# Editing a minibinder against the Spo0A C-terminal domain-containing protein

The target was the sporulation initiation factor Spo0A C-terminal domain-containing protein from Eubacteriales.

Target sequence: MISTDINYSPAAVRRLLLNLGATPRYIGFDYVIHAINLSMENSQYLLSVTKELYPDVAKKYHTTIYSVERDIRTVITAIWKRNPGLLSQIAGYPLEKKPTVGEFIAIMREYLLYHQETEHLQCPKESSFCSRNTARL

Starting binder: NDEDDEEDEYNLEPLLIRLALKRKYLPLFESGELSRAEAMRRFRRDMKKEADKMSPKNARRALRIMRAVLRQAAAAQ

Co-folded model of the target and the binder:
């Protein structure tokens, strides 16, 4: 019997948020980690953020949907103030304004599942043709 | 044009399409199967095609994302 792998890393989510300037001092820190993990397990959460994602986070932490949304937004606001450039790099295009909660979670999910910060995405040669290449995203 | 509120429930469609198209064309570019110009052309074509299926508000968001991606690609030259 081959069980389907659960392919996620809670430590990677936490590390990424710390690099972006979020810390456990924010009430929403754990909320947003859990929201990202849920979306990586089941992408349908991104189609039903208000109706499924927020309620499931609120249930886990014994709080309200309003508190989950508000406290995650506070974390995103802090990230936007501290590291907007890094957040745009993670998104793969220049963000014109602070992302919504759903947008932030989608950006984090895509990055964590499909993007590595390693040089695998860079051109293997250093030639001027290759170095000009945006082989990354 | 008013700045959109951040609480819209179903405004993720443009971003999700952009991410799906990146997953479609980035590997073809990295393998050498497509040039960068051809990958961007196909991205632009498909993004416009998907925007035609969206609400007017979401179509505008999709095209803004598309232009930002193309602008970033041009600046990296």
């Amino acid at each position: 019997m081959i069980s389907t792998d659960i392919n996620y890393s809670p430590a990677a989510v936490r590390r990424l948020l710390l690099n972006l300037g979020a810390t456990p001092r924010y009430i929403g820190f754990d909320y947003v980690i859990h929201a990202i993990n849920l979306s990586m397990e089941n992408s349908q959460y991104l189609l039903s953020v208000t109706k499924e994602l927020y309620p499931d986070v609120a249930k886990k932490y014994h709080t309200t949907i309003y508190s989950v949304e508000r406290d995650i937004r506070t974390v995103i606001t802090a990230i936007w103030k501290r590291n907007p450039g890094l957040l745009s790099q993670i998104a793969g295009y220049p963000l014109e304004k602070k992302p919504t909660v759903g947008e932030f979670i989608a950006i984090m999910r895509e990055y964590l599942l499909y993007h590595q910060e390693t040089e695998h995405l860079q051109c293997p040669k250093e030639s001027s043709f290759c170095s000009r290449n945006t082989a990354r995203l | 044009n008013d700045e959109d509120d951040e609480e819209d429930e179903y405004n993720l469609e443009p971003l999700l399409i952009r991410l799906a198209l990146k997953r479609k064309y980035l590997p073809l570019f990295e393998s050498g199967e497509l040039s960068r110009a051809e990958a961007m052309r196909r991205f632009r074509r498909d993004m416009k095609k998907e925007a035609d299926k969206m609400s007017p508000k979401n179509a505008r968001r999709a095209l803004r994302i598309m232009r930002a991606v193309l602008r970033q690609a041009a600046a990296a030259q």

All structures and outcomes here are model predictions, and none has been checked by experiment.

## L19->F

L19->F, in binder helix 1, brought a large predicted affinity gain. The starting binder could not be placed reliably, but now F19 rested against target A106, I107 and E110. The broader ring probably filled this helical surface better than leucine and anchored the binder. This candidate became the best design so far.

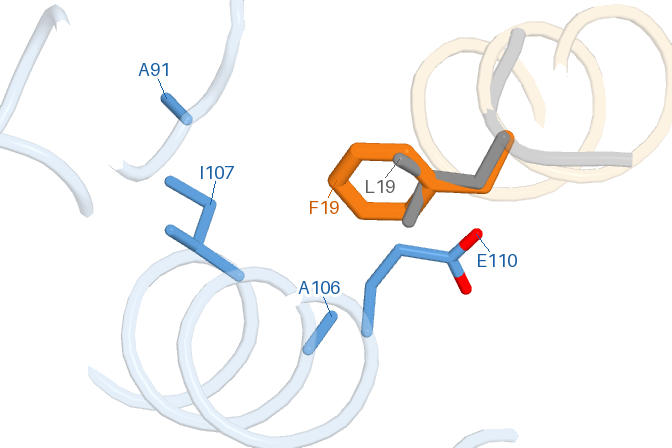
L19->F beside target A91, A106, I107 and E110, with the old side chain gray, the new one orange and target residues blue. These views use one predicted model apiece and draw its polar contacts as dashes; some don't hold up in repeat predictions, and the text doesn't count them.

## A39->L and A68->Y

Predicted affinity following A39->L and A68->Y turned out far lower. In helix 2, L39 still met target L137. In helix 3, Y68 leaned on target P94, which alanine had only grazed. Binder D5, L15 and L26 lost contacts with target R73, I107 and L137, respectively, so the added bulk may have unsettled the fit.

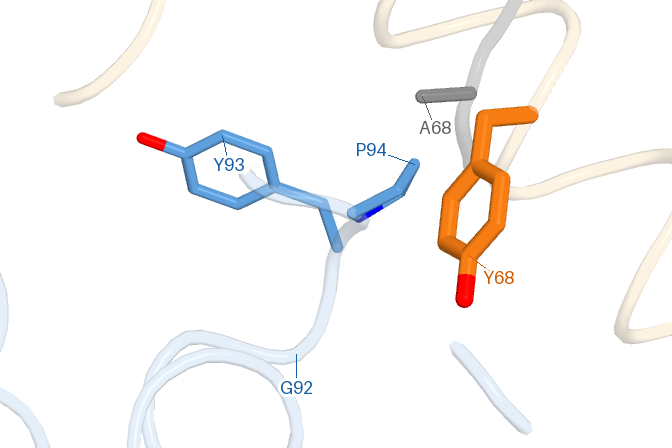
A68->Y near target G92, Y93 and P94.

## L12->M

L12->M was strongly unfavorable for modelled binding. Binder L12 had nestled against target L46, G102 and E103, whereas M12 only brushed target L47 and the binder shifted. Branched leucine seemed to suit this spot better than the longer, more flexible methionine.

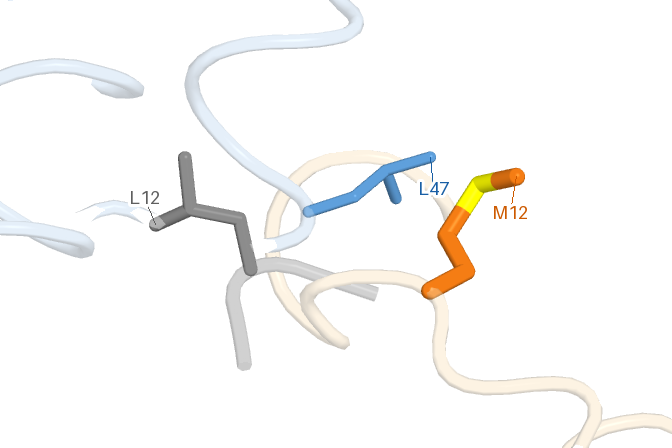
L12->M near target L47, with the old binder laid onto the new pose.

## D5->E and F29->S

Relative to the best design so far, D5->E with F29->S greatly weakened the predicted association, leaving no reliable placement. Binder D5 had formed a salt bridge with target R73, though near the like-charged target E69. Binder F29 had no consistent target contact, but its ring may have supported the binder's fold.

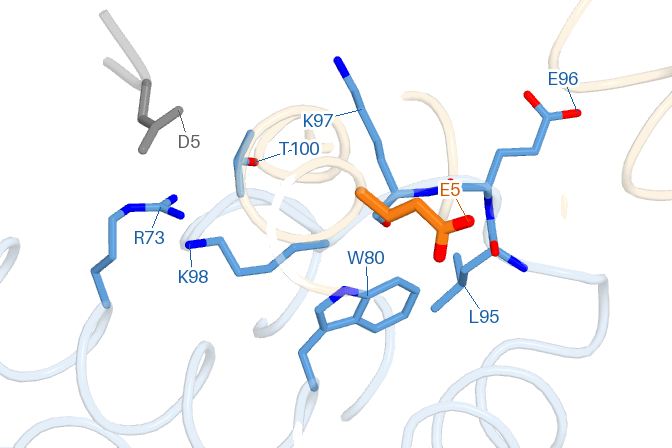
D5->E near target R73, W80 and K98, with the variant laid onto the earlier pose.

## L26->I

The model gave L26->I severely impaired binding. Both side chains contacted target L137, and binder D5 lost its bridge to target R73. That hardly explained so large a drop, though isoleucine's branch close to the backbone may have fitted poorly in helix 1.

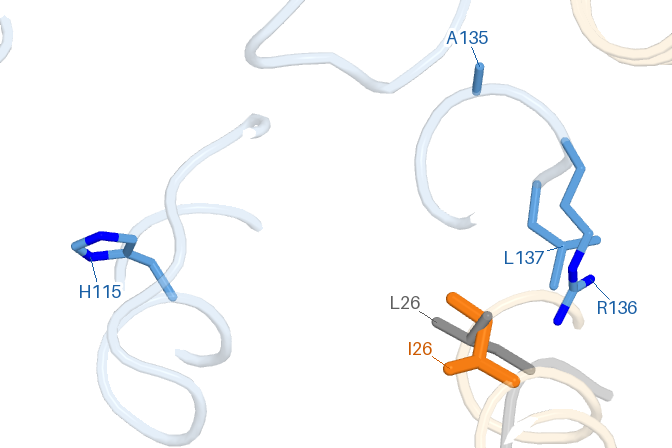
L26->I near target H115, R136 and L137.

## R23->Q and I65->M

R23->Q with I65->M was flagged for a large possible affinity loss, and the pose became uncertain. Binder R23, despite nearby target R109, had made a salt bridge with target E110 and lain against Y114. Binder I65 had contacted target Y93. Losing the charge or changing the hydrophobic shape could each have hurt.

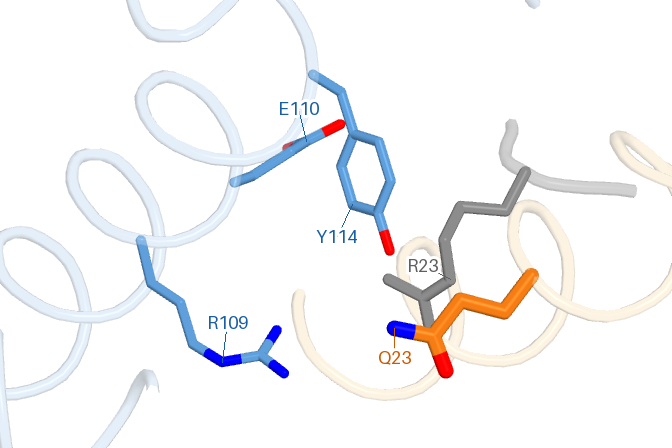
R23->Q near target R109, E110 and Y114.

## E30->Y

Computed affinity after E30->Y came out lower. Binder E30 had no lasting target contact, and tyrosine only skimmed target T118, N133 and A135. Binder A68 gained target P94, while D5 lost target R73. The ring apparently found too little surface to make up for replacing a well-solvated glutamate.

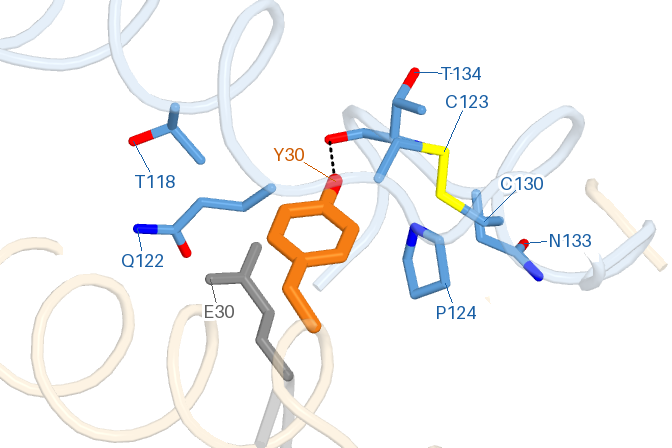
E30->Y near target T118, Q122 and N133.

## E9->Y and R23->Y

The predicted effect of E9->Y with R23->Y was highly unfavorable, with no dependable pose. Binder E9 had only grazed target V49 and T50. Tyrosine at binder position 23, like glutamine, could not form the salt bridge with target E110. That suggested the arginine mattered, although neither replacement was tried alone.

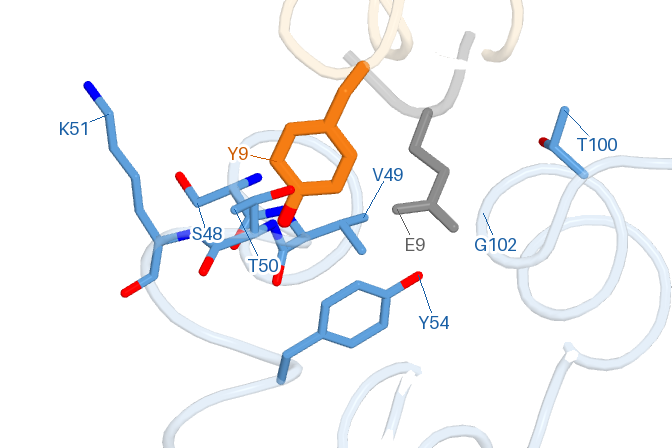
E9->Y near target V49, T50 and K51, with the variant laid onto the earlier pose.

## F29->K and R64->Y

F29->K with R64->Y sharply weakened the modelled association, and the binder's position became unclear. Binder R64 had formed a salt bridge with target E96, which tyrosine could not replace. Both candidates with a polar replacement for binder F29 had now lost their pose, hinting at a structural role, but each carried another edit.

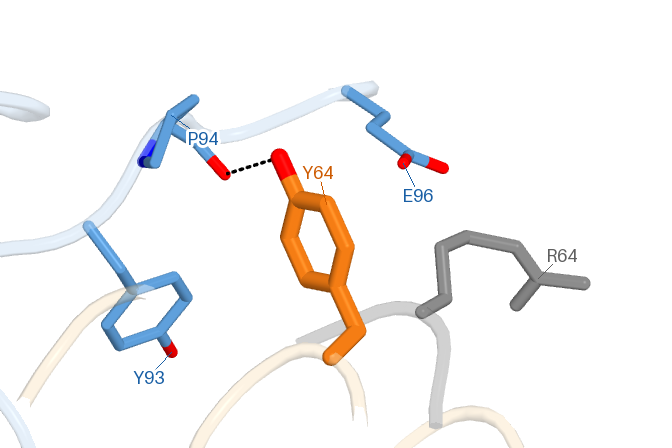
R64->Y near target Y93, P94 and E96.

## D5->E and R18->F

D5->E with R18->F left predicted binding about the same, although the pose moved. Binder E5 did not keep the bridge to target R73. Binder R18 had hydrogen-bonded to the backbone of target G92 and L137, while F18 lay against G92 and Y93. That new packing may have offset the lost bonds and the contacts lost by binder A39, M40 and V69. Neither edit was kept.

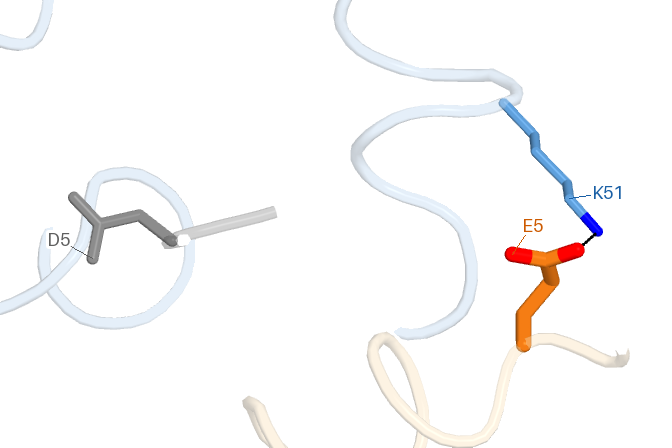
D5->E near target K51, with the old binder laid onto the new pose.

## Y25->F and R36->P

Y25->F with R36->P pointed to a large drop in predicted affinity, without a trustworthy pose. Binder Y25 had lightly touched target L137, and binder R36 target A135 and R136. Such slight contacts explained little. Proline may have disrupted helix 2, though the missing tyrosine hydroxyl could also have mattered.

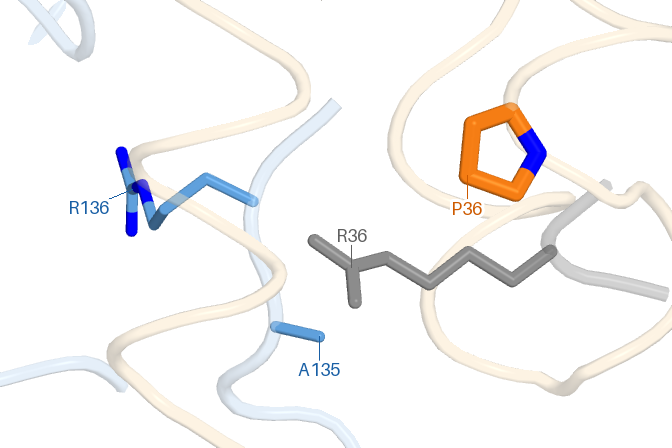
R36->P near target A135 and R136, with the variant laid onto the earlier pose.

## K22->H and L26->N

Predicted affinity following K22->H and L26->N turned out higher. Binder K22 had contacted target L137, and H22 reached R136 as well. Binder N26 kept leucine's contact with target L137 and added a hydrogen bond to its backbone, while binder R18 lost its own bond there.

The pair plausibly held the target's tail better, though the credit could not be divided. Binder D5 lost target R73 here too, suggesting that contact was dispensable. Both edits joined F19 in the best design so far.

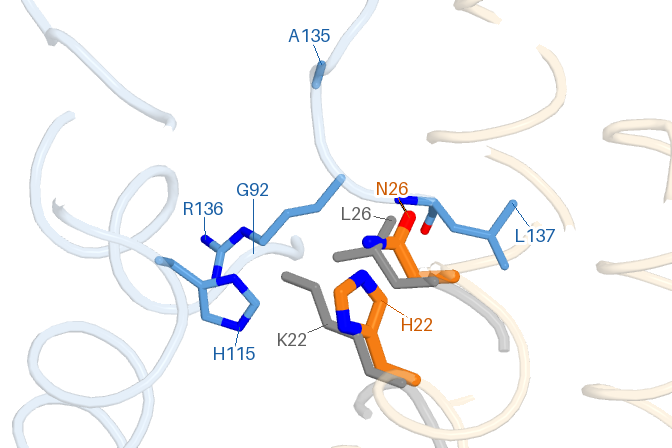
K22->H and L26->N near target H115, R136 and L137.

## Y10->D

Y10->D was roughly neutral for computed binding. Neither side chain at this binder position engaged the target consistently, which probably explained the tolerance. Binder R18 picked up target Y93, but the edit was not retained.

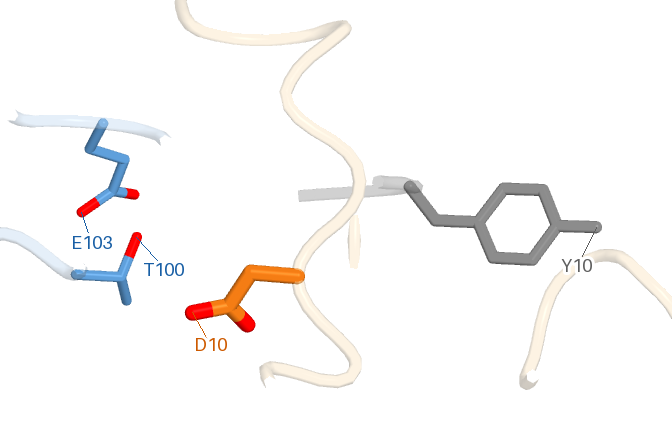
Y10->D near target T100 and E103, with the old binder laid onto the new pose.

## R64->Q and I65->F

Compared with the best design so far, R64->Q with I65->F weakened the predicted association. Binder R64 by now only grazed target E96, and Q64 made no regular contact. Binder F65 met target Y93, as isoleucine had. Binder F19 gained target Y93, but V69 lost it and L15 lost target I107. The larger ring may have disturbed this cluster, though the lost charge could have contributed.

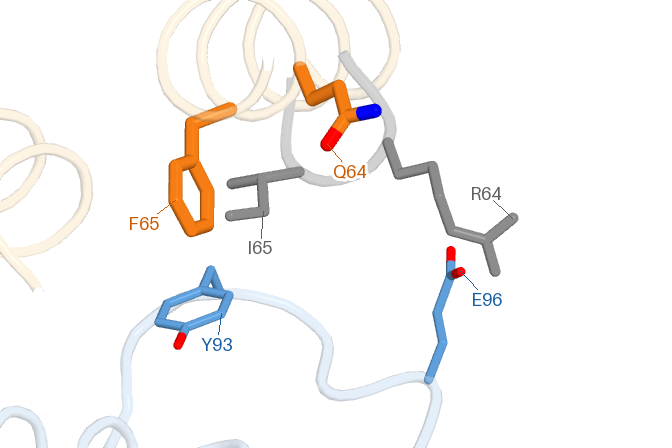
R64->Q and I65->F near target Y93 and E96.

## Y10->D and L15->M

The model showed essentially unaltered binding for Y10->D with L15->M. Binder D10 again stayed clear of the target. Binder M15 kept leucine's contacts with target E103 and I107 but lost Y93. Binder R18 gained target Y93 and binder F29 gained target R136, perhaps compensating. The pair was not carried forward.

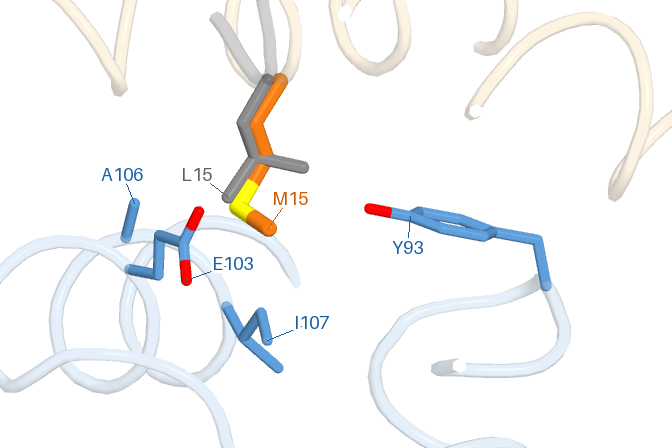
L15->M near target Y93, E103, A106 and I107.

## D2->N and D5->E

D2->N with D5->E registered as a likely no-op for predicted affinity. Neither binder position held a stable target contact before or after, so the edits were probably too peripheral to matter, and neither was kept.

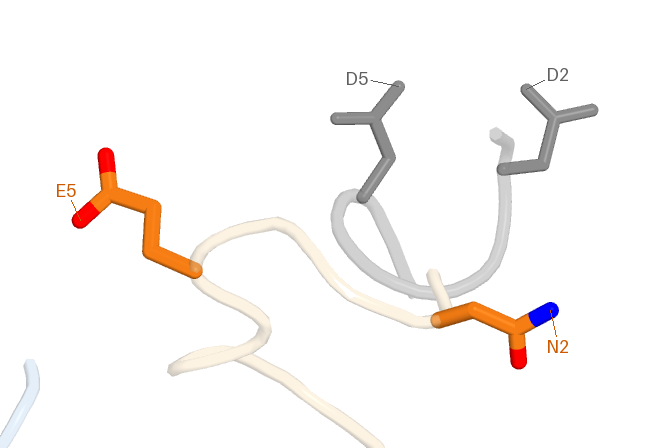
D2->N and D5->E, with the old binder laid onto the new pose and no target residue close enough to draw.

## What this target wants from a binder

The best design overall carried L19->F, K22->H and L26->N. It had a confidently modelled interface and far better predicted binding than the start.

Final binder: NDEDDEEDEYNLEPLLIRFALHRKYNPLFESGELSRAEAMRRFRRDMKKEADKMSPKNARRALRIMRAVLRQAAAAQ

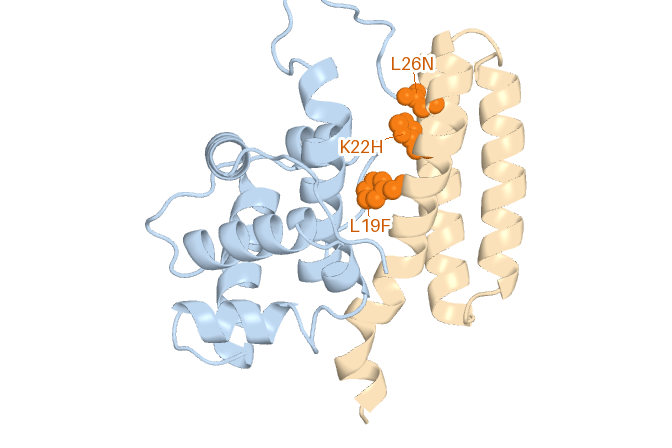
The final complex, with the target pale blue, the binder pale orange and the side chains that differ from the start as orange spheres.

The predictions favored a hydrophobic face on binder helix 1. That meant an aromatic ring at 19 against target A106, I107 and E110, leucine at 12 against target L46, G102 and E103, and leucine or methionine at 15 against target I107. Beside them, a positive side chain at binder 23 appeared to suit target E110.

At the target's tail, they favored binder H22 with N26, combining packing with a hydrogen bond to the backbone of L137. Binder F29, A39 and M40 also surrounded that leucine. From helix 3, the aliphatic I65 and V69 covered target Y93, Q72 met target P94, and R71 formed a salt bridge with target E96.

The predictions disfavored methionine at binder 12, isoleucine at 26 and tyrosine at 30. Less certainly, because the edits came in pairs, they argued against replacing binder R23, F29, R64 or I65, adding bulk at 39 and 68, or putting proline in helix 2. Binder positions 2, 5 and 10 appeared tolerant.